Reading a Minibinder Interface on a LysM Protein

A phenylalanine in one of the target's loops formed the landmark of this site, its ring lying against both helices of the starting binder. The target was a LysM peptidoglycan-binding domain-containing protein from Bacillota, possibly only part of it, and the binder was a 65-residue minibinder. The structures and effects described here were model-based predictions, none tested by experiment.

Target sequence: MPLAEGTHFLYSVDPSDTPYLIAIRLGSTVEQIERLNALYPPFTDPGLIFPGQLLIVPYLYNPATQVFYFVRPGDSMNSIASRFSTTVENLNQLNPQIENPNLIYPNQLLKIPVQIYVVSPGDSLYAIANRFGLSTNTVVKANQGRPGFSPDVLFTGYGLVLPISDE

Starting binder sequence: DFALRFLLALEWVLDQMEAGKFTEEIKKEAKEKLQKSMKKLFKEVEVTEEEKEELEKVMEKILSQ

Predicted starting complex, target first:
């Protein structure tokens, strides 16, 4: 299925993280993290991940299809909305626990309006973007800083973050 | 396509270093991790001579950062 089901986290790598520690902490598996993020199996210990990279991490214990973003230092509701091609208003509606959009903190979880697409053989970024009514720039912006992301090369099984609406 | 995936990792790291986004401590750790992983790649995966030359060129740039 090209669209992934279930709950996924968008998690930025911290110093000293490994795929193993992330999998334990976020209720996932090393294998799924490696596959969705194009991490190489011979290099998984300690893993070829670096601080600041954005990982898709599937959460195995909630079948609801939804995506949560971990807030980074320096993020604002405006910058997050811009990255995922949505609005601060839409983010607030998805996150009623946030009373003031100017008061978000690192490691806070935000539900965001994106889908996870699993790359199939023969896919191109242009064809995927077109299929979902998105510009290629919209998809590139959402996936900046992801391991293995290239506008020109999509590995089969790689997870792409697709904004649901192009605003 | 292990060599291509590794090349993308090298290029991303080089971009971060050139943009000044890594502290010196993170640079040192990244260099060490990449050097170890490159040795493992060449030992365990069949890599063409062209792929090897490209990987070594980018690694040389990283080590100079």
């Amino acid at each position: 299925m090209p669209l992934a089901e279930g709950t996924h986290f968008l998690y930025s790598v911290d110093p000293s993280d490994t795929p193993y520690l992330i999998a334990i902490r976020l209720g996932s598996t090393v294998e799924q993290i490696e596959r969705l993020n194009a991490l190489y199996p011979p290099f998984t210990d300690p893993g070829l991940i670096f601080p600041g990279q954005l990982l898709i991490v599937p959460y195995l214990y909630n079948p609801a299809t939804q995506v949560f973003y971990f807030v980074r230092p320096g993020d604002s509701m405006n910058s997050i909305a811009s990255r995922f091609s949505t609005t601060v208003e839409n983010l607030n509606q998805l996150n009623p626990q946030i009373e003031n959009p100017n008061l978000i903190y690192p490691n806070q979880l935000l539900k965001i309006p994106v889908q996870i697409y699993v790359v199939s053989p023969g896919d191109s970024l242009y064809a995927i973007a077109n299929r979902f009514g998105l510009s290629t720039n919209t998809v590139v912006k959402a996936n900046q800083g992801r391991p293995g992301f290239s506008p020109d090369v999509l590995f089969t099984g790689y997870g792409l973050v697709l904004p649901i609406s192009d605003e | 396509d292990f060599a291509l995936r590794f090349l993308l990792a090298l290029e991303w790291v080089l971009d971060q270093m050139e943009a000044g986004k890594f502290t010196e401590e993170i640079k040192k750790e990244a260099k060490e991790k990449l050097q170890k992983s490159m040795k493992k790649l060449f030992k365990e995966v069949e890599v063409t001579e062209e792929e090897k030359e490209e990987l070594e060129k980018v690694m040389e740039k990283i080590l100079s950062q």

That phenylalanine was the target's F50. The binder's first helix also reached across the target's Y40, L48, G52 and Q53 to a loop running from G145 to F155, while its second helix lay along the target's G47 to P51. Each candidate carried one mutation in the binder and was compared with the template, meaning the best design up to that point.

The first candidate changed R to Q at position 5, where the arginine had rested against the target's F155. The predicted effect on binding was neutral, and the template stayed. Glutamine kept that contact. The binder's F2 and F6 picked up the target's F43, while its D1 let go of F155. The positive charge therefore seemed dispensable when another long, polar side chain took its place.

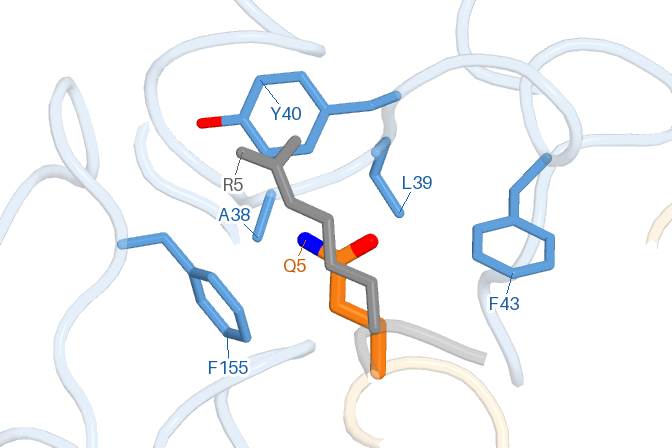
R to Q at position 5 near the target's Y40, F43 and F155, with the old side chain gray, the new one orange and target residues blue. These views use one predicted model apiece and draw its polar contacts as dashes; only those that persist from model to model count as bonds in the text.

Next came K to E at position 40, a second-helix lysine with no steady target contact. This mutation appeared to leave predicted affinity far lower, and it was dropped. No reliable bound arrangement emerged, and no lost contact explained why. Reversing the charge might have disturbed the binder's own helix or its approach to the target.

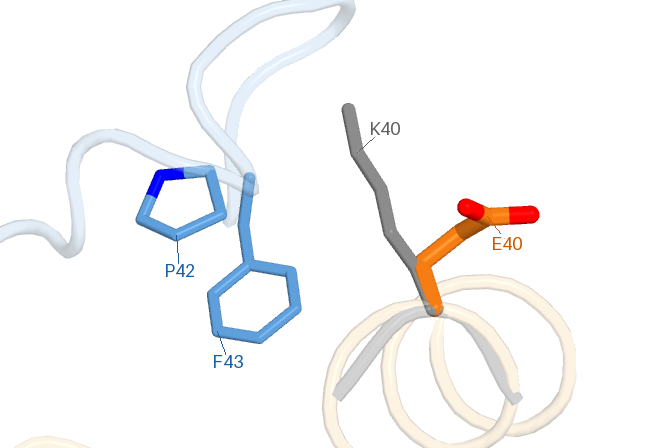
K to E at position 40, overlaid on the template's pose, near the target's P42 and F43.

The mutation L to A at position 8 shortened a leucine that had nestled against the target's G148, S150 and F155. Following it, the binder was expected to bind much less tightly, and the model could not place it with confidence. Alanine's methyl group was probably too short to cover the backbone and aromatic ring of this target loop.

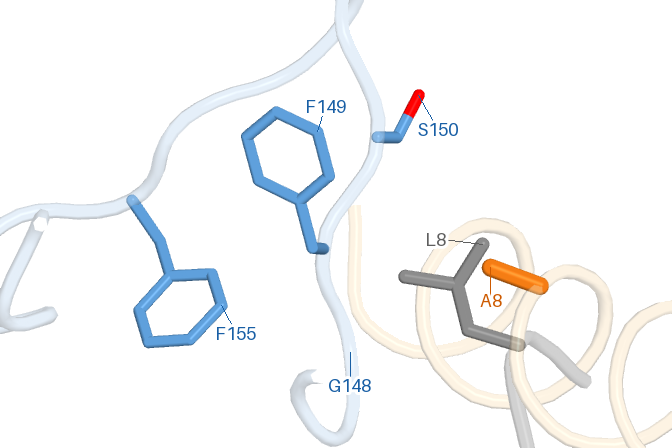
L to A at position 8 beside the target's G148, S150 and F155.

Another candidate made W to H at position 12. The tryptophan had spanned the target's F50, G52, Q53 and G145. The computed effect on binding was strongly negative, with no dependable pose. Glycines leave backbone exposed for a flat ring to lie on, and the smaller, more polar histidine presumably covered too little of it.

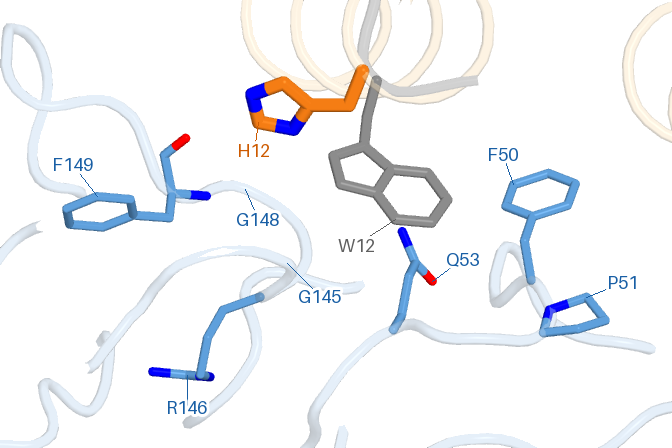
W to H at position 12, overlaid on the template's pose, near the target's F50, Q53 and G145.

The mutation D to S at position 15 replaced a first-helix aspartate that had no lasting hold on the target. Predicted affinity came out higher, and this candidate became the template. Serine made no steady contact either, but the binder's F6 gained the target's F43, its A9 gained L48, and its V45 gained P42. The benefit was apparently indirect, perhaps because removing a charge let the helix settle differently.

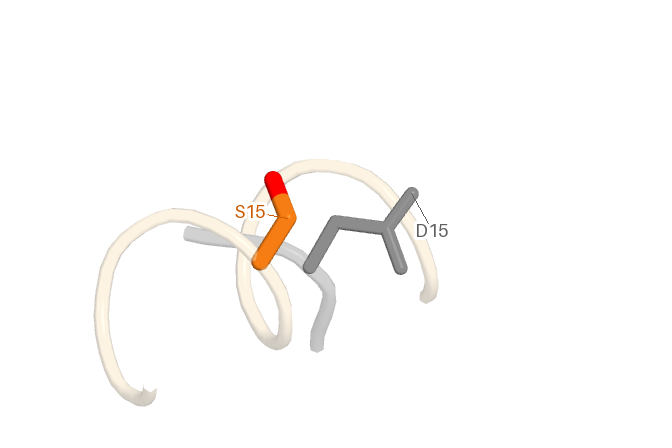
D to S at position 15, with no target residue close enough to be drawn.

On this template, F to W at position 6 enlarged a ring that had leaned on the target's F43 and L48. The binder was then predicted to bind far less tightly, and its placement became uncertain. Both side chains were aromatic, so the likely problem was the fit of the larger indole against those two hydrophobic target residues.

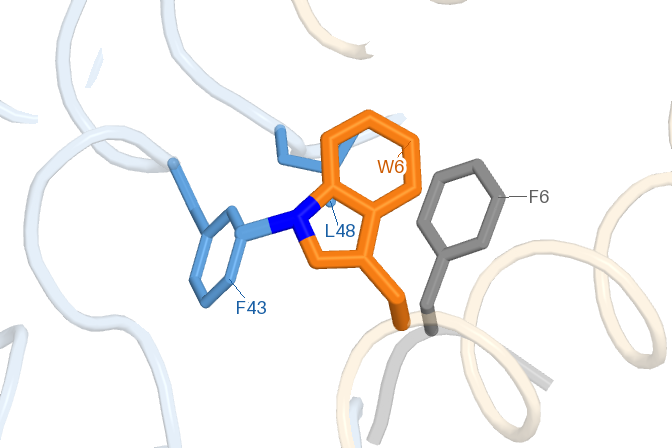
F to W at position 6 beside the target's F43 and L48.

Then came R to L at position 5, where the arginine now touched the target's Y40 as well as F155. The modelled effect on binding was sharply negative, and no convincing complex formed. Since glutamine had been tolerated on the earlier template, lost charge was an unlikely explanation. The position seemed to prefer a flexible chain with a polar tip to a branched hydrocarbon.

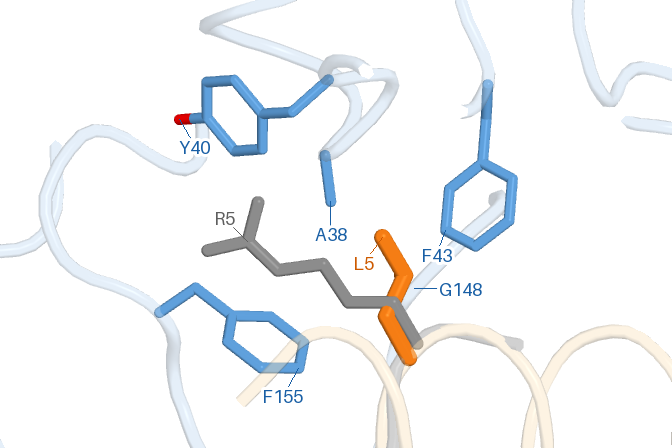
R to L at position 5, overlaid on the template's pose, near the target's Y40 and F155.

The mutation A to Q at position 9 lengthened a small residue that had sat against the target's L48. It left computed affinity higher and was carried forward with S15 as the new template. Glutamine still touched the target's L48 and added hydrogen bonds to that residue's backbone and to Q53. These bonds, which alanine's side chain could not make, plausibly outweighed the contacts lost between the binder's W12 and the target's F50, and between the binder's V45 and the target's P42.

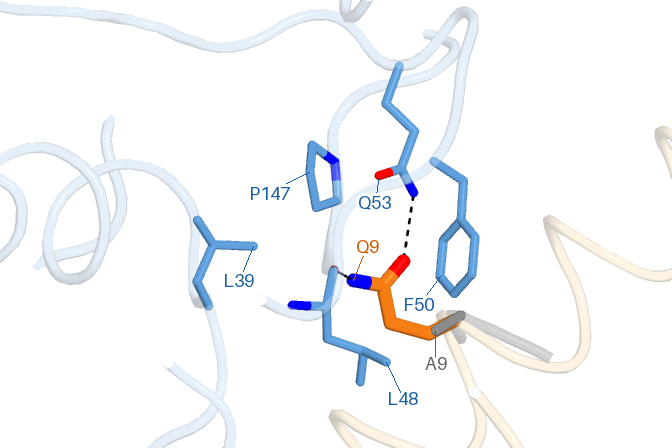
A to Q at position 9 among the target's L48, F50 and Q53.

In the second helix, L to Y at position 34 replaced a leucine that had pressed on the target's F50. Following this mutation, much weaker binding was predicted, and the binder found no trustworthy pose. Tyrosine brought both a rigid ring and a hydroxyl to a hydrophobic contact, and either could have been hard to accommodate.

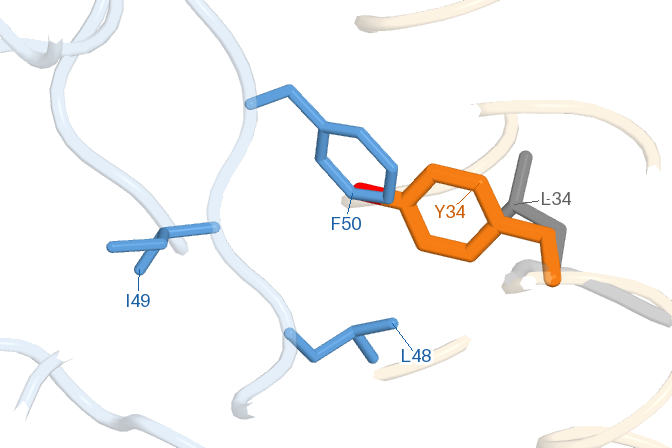
L to Y at position 34, overlaid on the template's pose, near the target's L48, I49 and F50.

At the binder's N-terminus, D to S at position 1 altered an aspartate that had lain against the target's F155. The expected effect on binding was neutral, so the template kept its aspartate. Serine only grazed F155, while the binder's V45 gained the target's F43. This contact at the end of the chain seemed to contribute little.

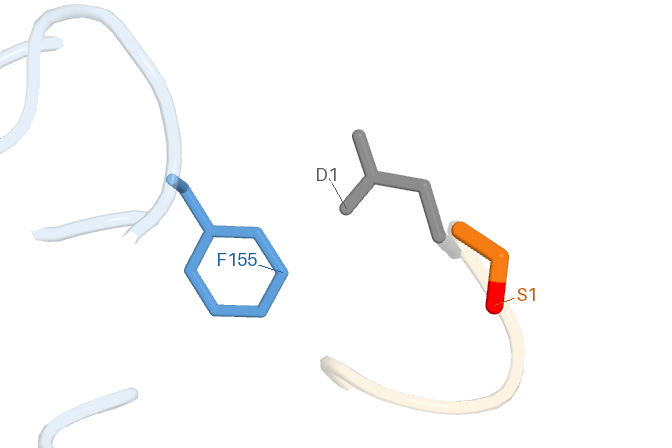
D to S at position 1 beside the target's F155.

The mutation L to E at position 8 put a carboxylate where leucine had met the target's G148, S150 and F155. Affinity in the model ended up far lower. Glutamate kept only S150. The binder's R5, F22 and I26 gained the target's A38, P51 and P15, respectively, but its K33 lost both F50 and the hydrogen bond to the target's I49 backbone. Like alanine, glutamate probably failed to supply enough nonpolar surface, and the disturbance reached the other helix.

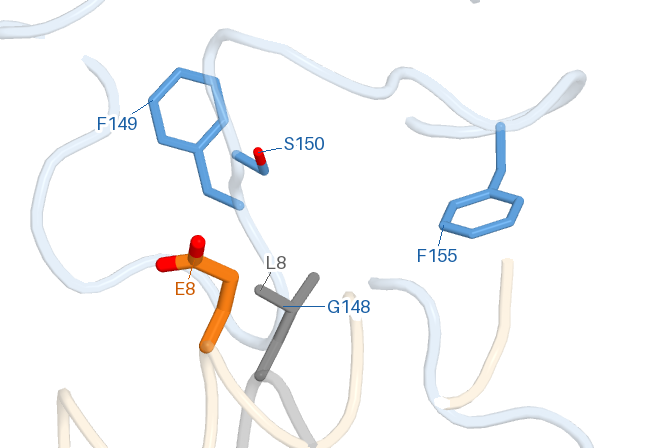
L to E at position 8 beside the target's G148, S150 and F155.

Next was Q to E at position 9, whose amide had hydrogen-bonded to the target's Q53 and L48 backbone. The resulting binder was predicted to bind much less tightly. Glutamate touched the target's L48 and F50 and kept the bond to Q53, but lost the backbone bond. The binder's R5 also moved from the target's Y40 to A38 and P147. The two side chains have nearly the same shape, but a carboxylate cannot donate a hydrogen bond, so a missing donor and a partly buried charge were the likely costs.

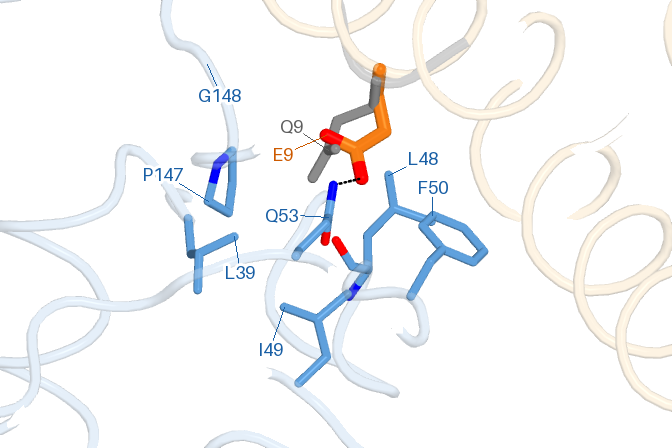
Q to E at position 9 among the target's L48, F50 and Q53.

The mutation Q to Y at position 9 replaced the same glutamine, with its bonds to the target's L48 and Q53. The predicted effect on binding was heavily negative, and no reliable pose was found. Tyrosine can donate a hydrogen bond, but its hydroxyl sits beyond a bulky ring that probably did not fit where alanine and glutamine had.

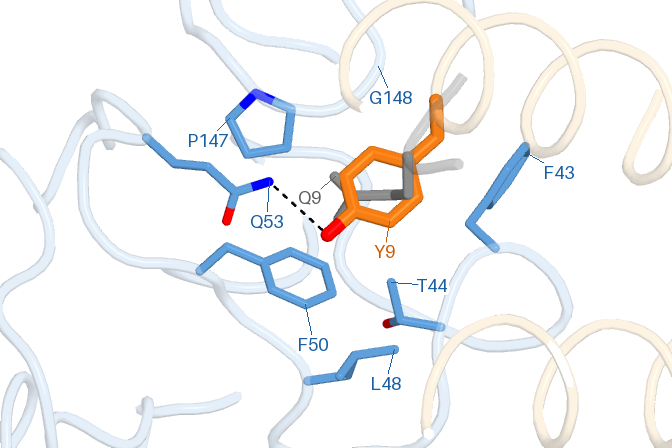
Q to Y at position 9 near the target's L48, F50, Q53 and P147.

Another candidate made L to F at position 34, again exchanging the leucine that met the target's F50. It left predicted affinity lower, and the template stood. Phenylalanine kept F50 and also reached the target's L48, so an added contact did not guarantee a gain. Its milder penalty compared with tyrosine suggested that the ring was already an awkward fit and the hydroxyl made matters worse.

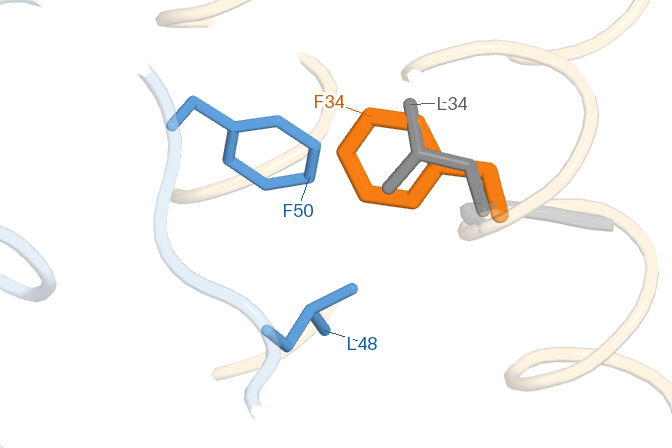
L to F at position 34 beside the target's L48 and F50.

In the loop between the binder's helices, F to L at position 22 replaced a ring that had only brushed the target's F50 and P51. Binding was then expected to be far weaker, and the model settled on no firm arrangement. Such faint contacts did not account for so large a loss. The phenylalanine may have braced the turn that positioned the two helices.

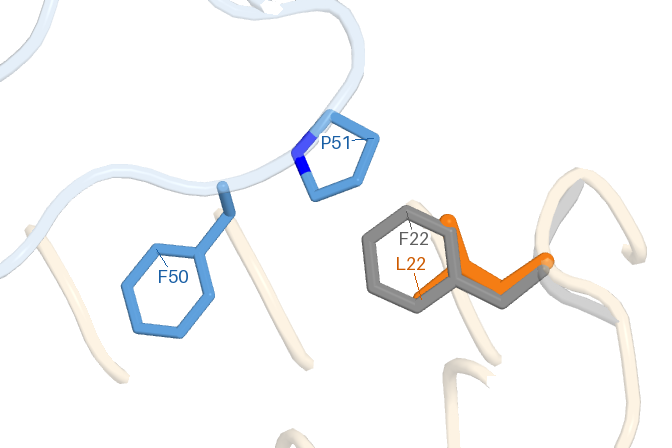
F to L at position 22, overlaid on the template's pose, near the target's F50 and P51.

The mutation K to Y at position 33 removed a lysine that had hydrogen-bonded to the backbone of the target's G47 and I49 while lying along L48 and F50. The computed effect on binding was severely negative, leaving the pose in doubt. Lysine combines a flexible hydrocarbon stem with an amino group that can serve several backbone carbonyls. A rigid tyrosine probably could not do both jobs.

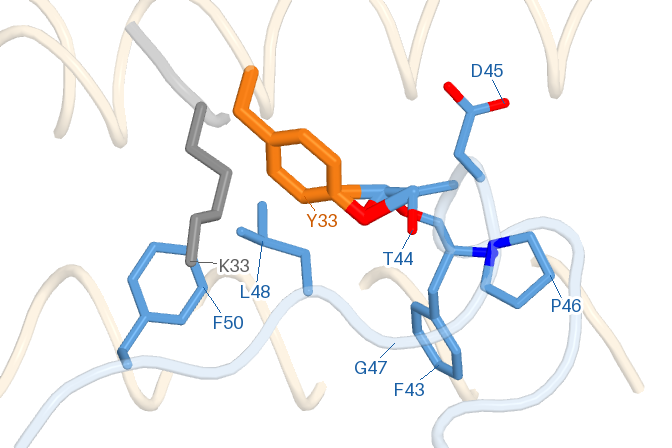
K to Y at position 33 near the target's G47, L48 and F50.

Then Q to M at position 9 exchanged the amide bonded to the target's L48 and Q53 for a nonpolar chain of similar length. Modelled affinity fell a long way. Methionine touched only the target's F50 and made neither hydrogen bond. The binder's W12 also lost the target's G145, and its K33 lost F50. A long side chain here apparently earned its space only by satisfying the polar groups around it.

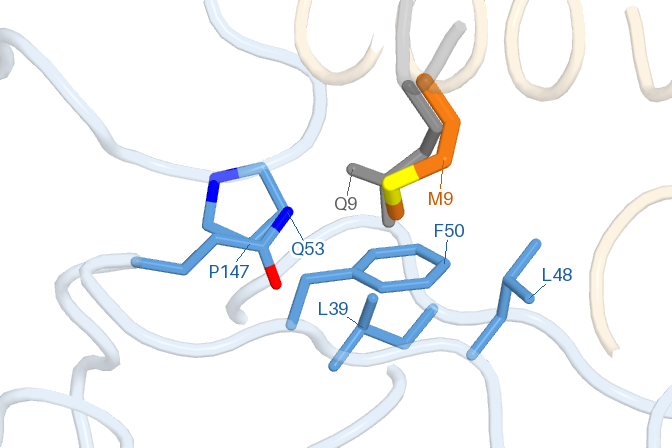
Q to M at position 9 among the target's L48, F50 and Q53.

The mutation W to N at position 12 removed the indole that now covered the target's G52, Q53 and G145. Following it, the binder was predicted to bind far less tightly and could not be docked with confidence. Together with the histidine result, this suggested that smaller polar groups could not substitute for a broad aromatic face.

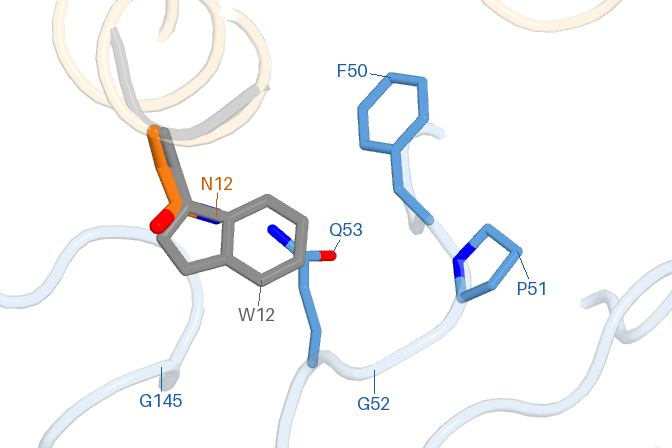
W to N at position 12, overlaid on the template's pose, near the target's G52, Q53 and G145.

The mutation L to W at position 8 enlarged the leucine set against the target's G148, S150 and F155. The predicted effect on binding was negative, though milder than with alanine or glutamate. Tryptophan retained only G148. It preserved hydrophobic character but seemed too large to sit where leucine had, and it was not kept.

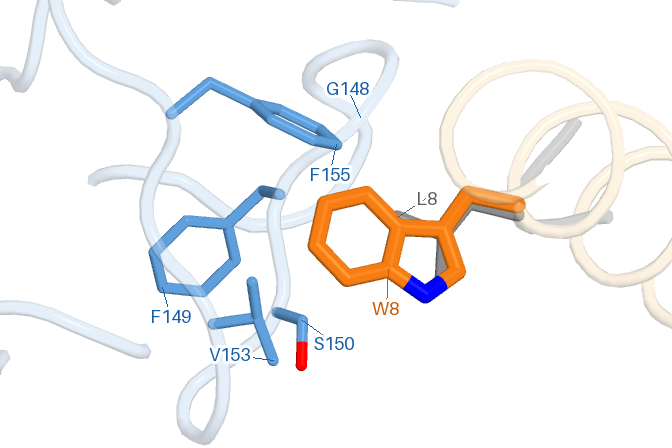
L to W at position 8 beside the target's G148, S150 and F155.

The best design overall thus carried two mutations, D to S at position 15 and A to Q at position 9. It was predicted to bind far better than the start, and its interface was modelled with confidence.

Final binder sequence: DFALRFLLQLEWVLSQMEAGKFTEEIKKEAKEKLQKSMKKLFKEVEVTEEEKEELEKVMEKILSQ

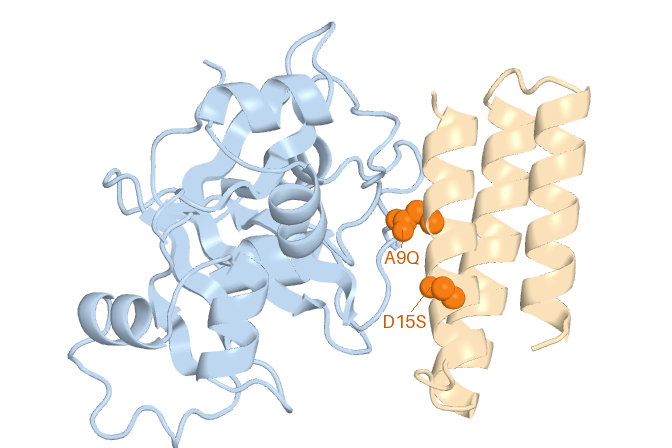
The whole final complex, with the target pale blue, the binder pale orange and the side chains changed from the start shown as orange spheres.

On the binder's first helix, the predictions favored a medium-sized hydrophobic residue at position 8, leucine, against the target's G148, S150 and F155, and tryptophan's broad ring at position 12 over the target's G52, Q53 and G145. Between them, position 9 did best with a neutral amide bonding to the target's L48 backbone and Q53. Position 6 favored phenylalanine over tryptophan beside the target's L48, and position 5 accepted a long, polar side chain near the target's F155.

On the second helix, the predictions favored lysine at position 33 for the backbone of the target's G47 and I49, and leucine at position 34 against the target's F50. They also favored the binder's S15, F22 and K40, despite little or no direct contact. The changes they disfavored were smaller polar residues at position 12, a small, charged or oversized residue at position 8, an acid or a large hydrophobic group at position 9, leucine at position 5, and larger rings at positions 6, 33 and 34.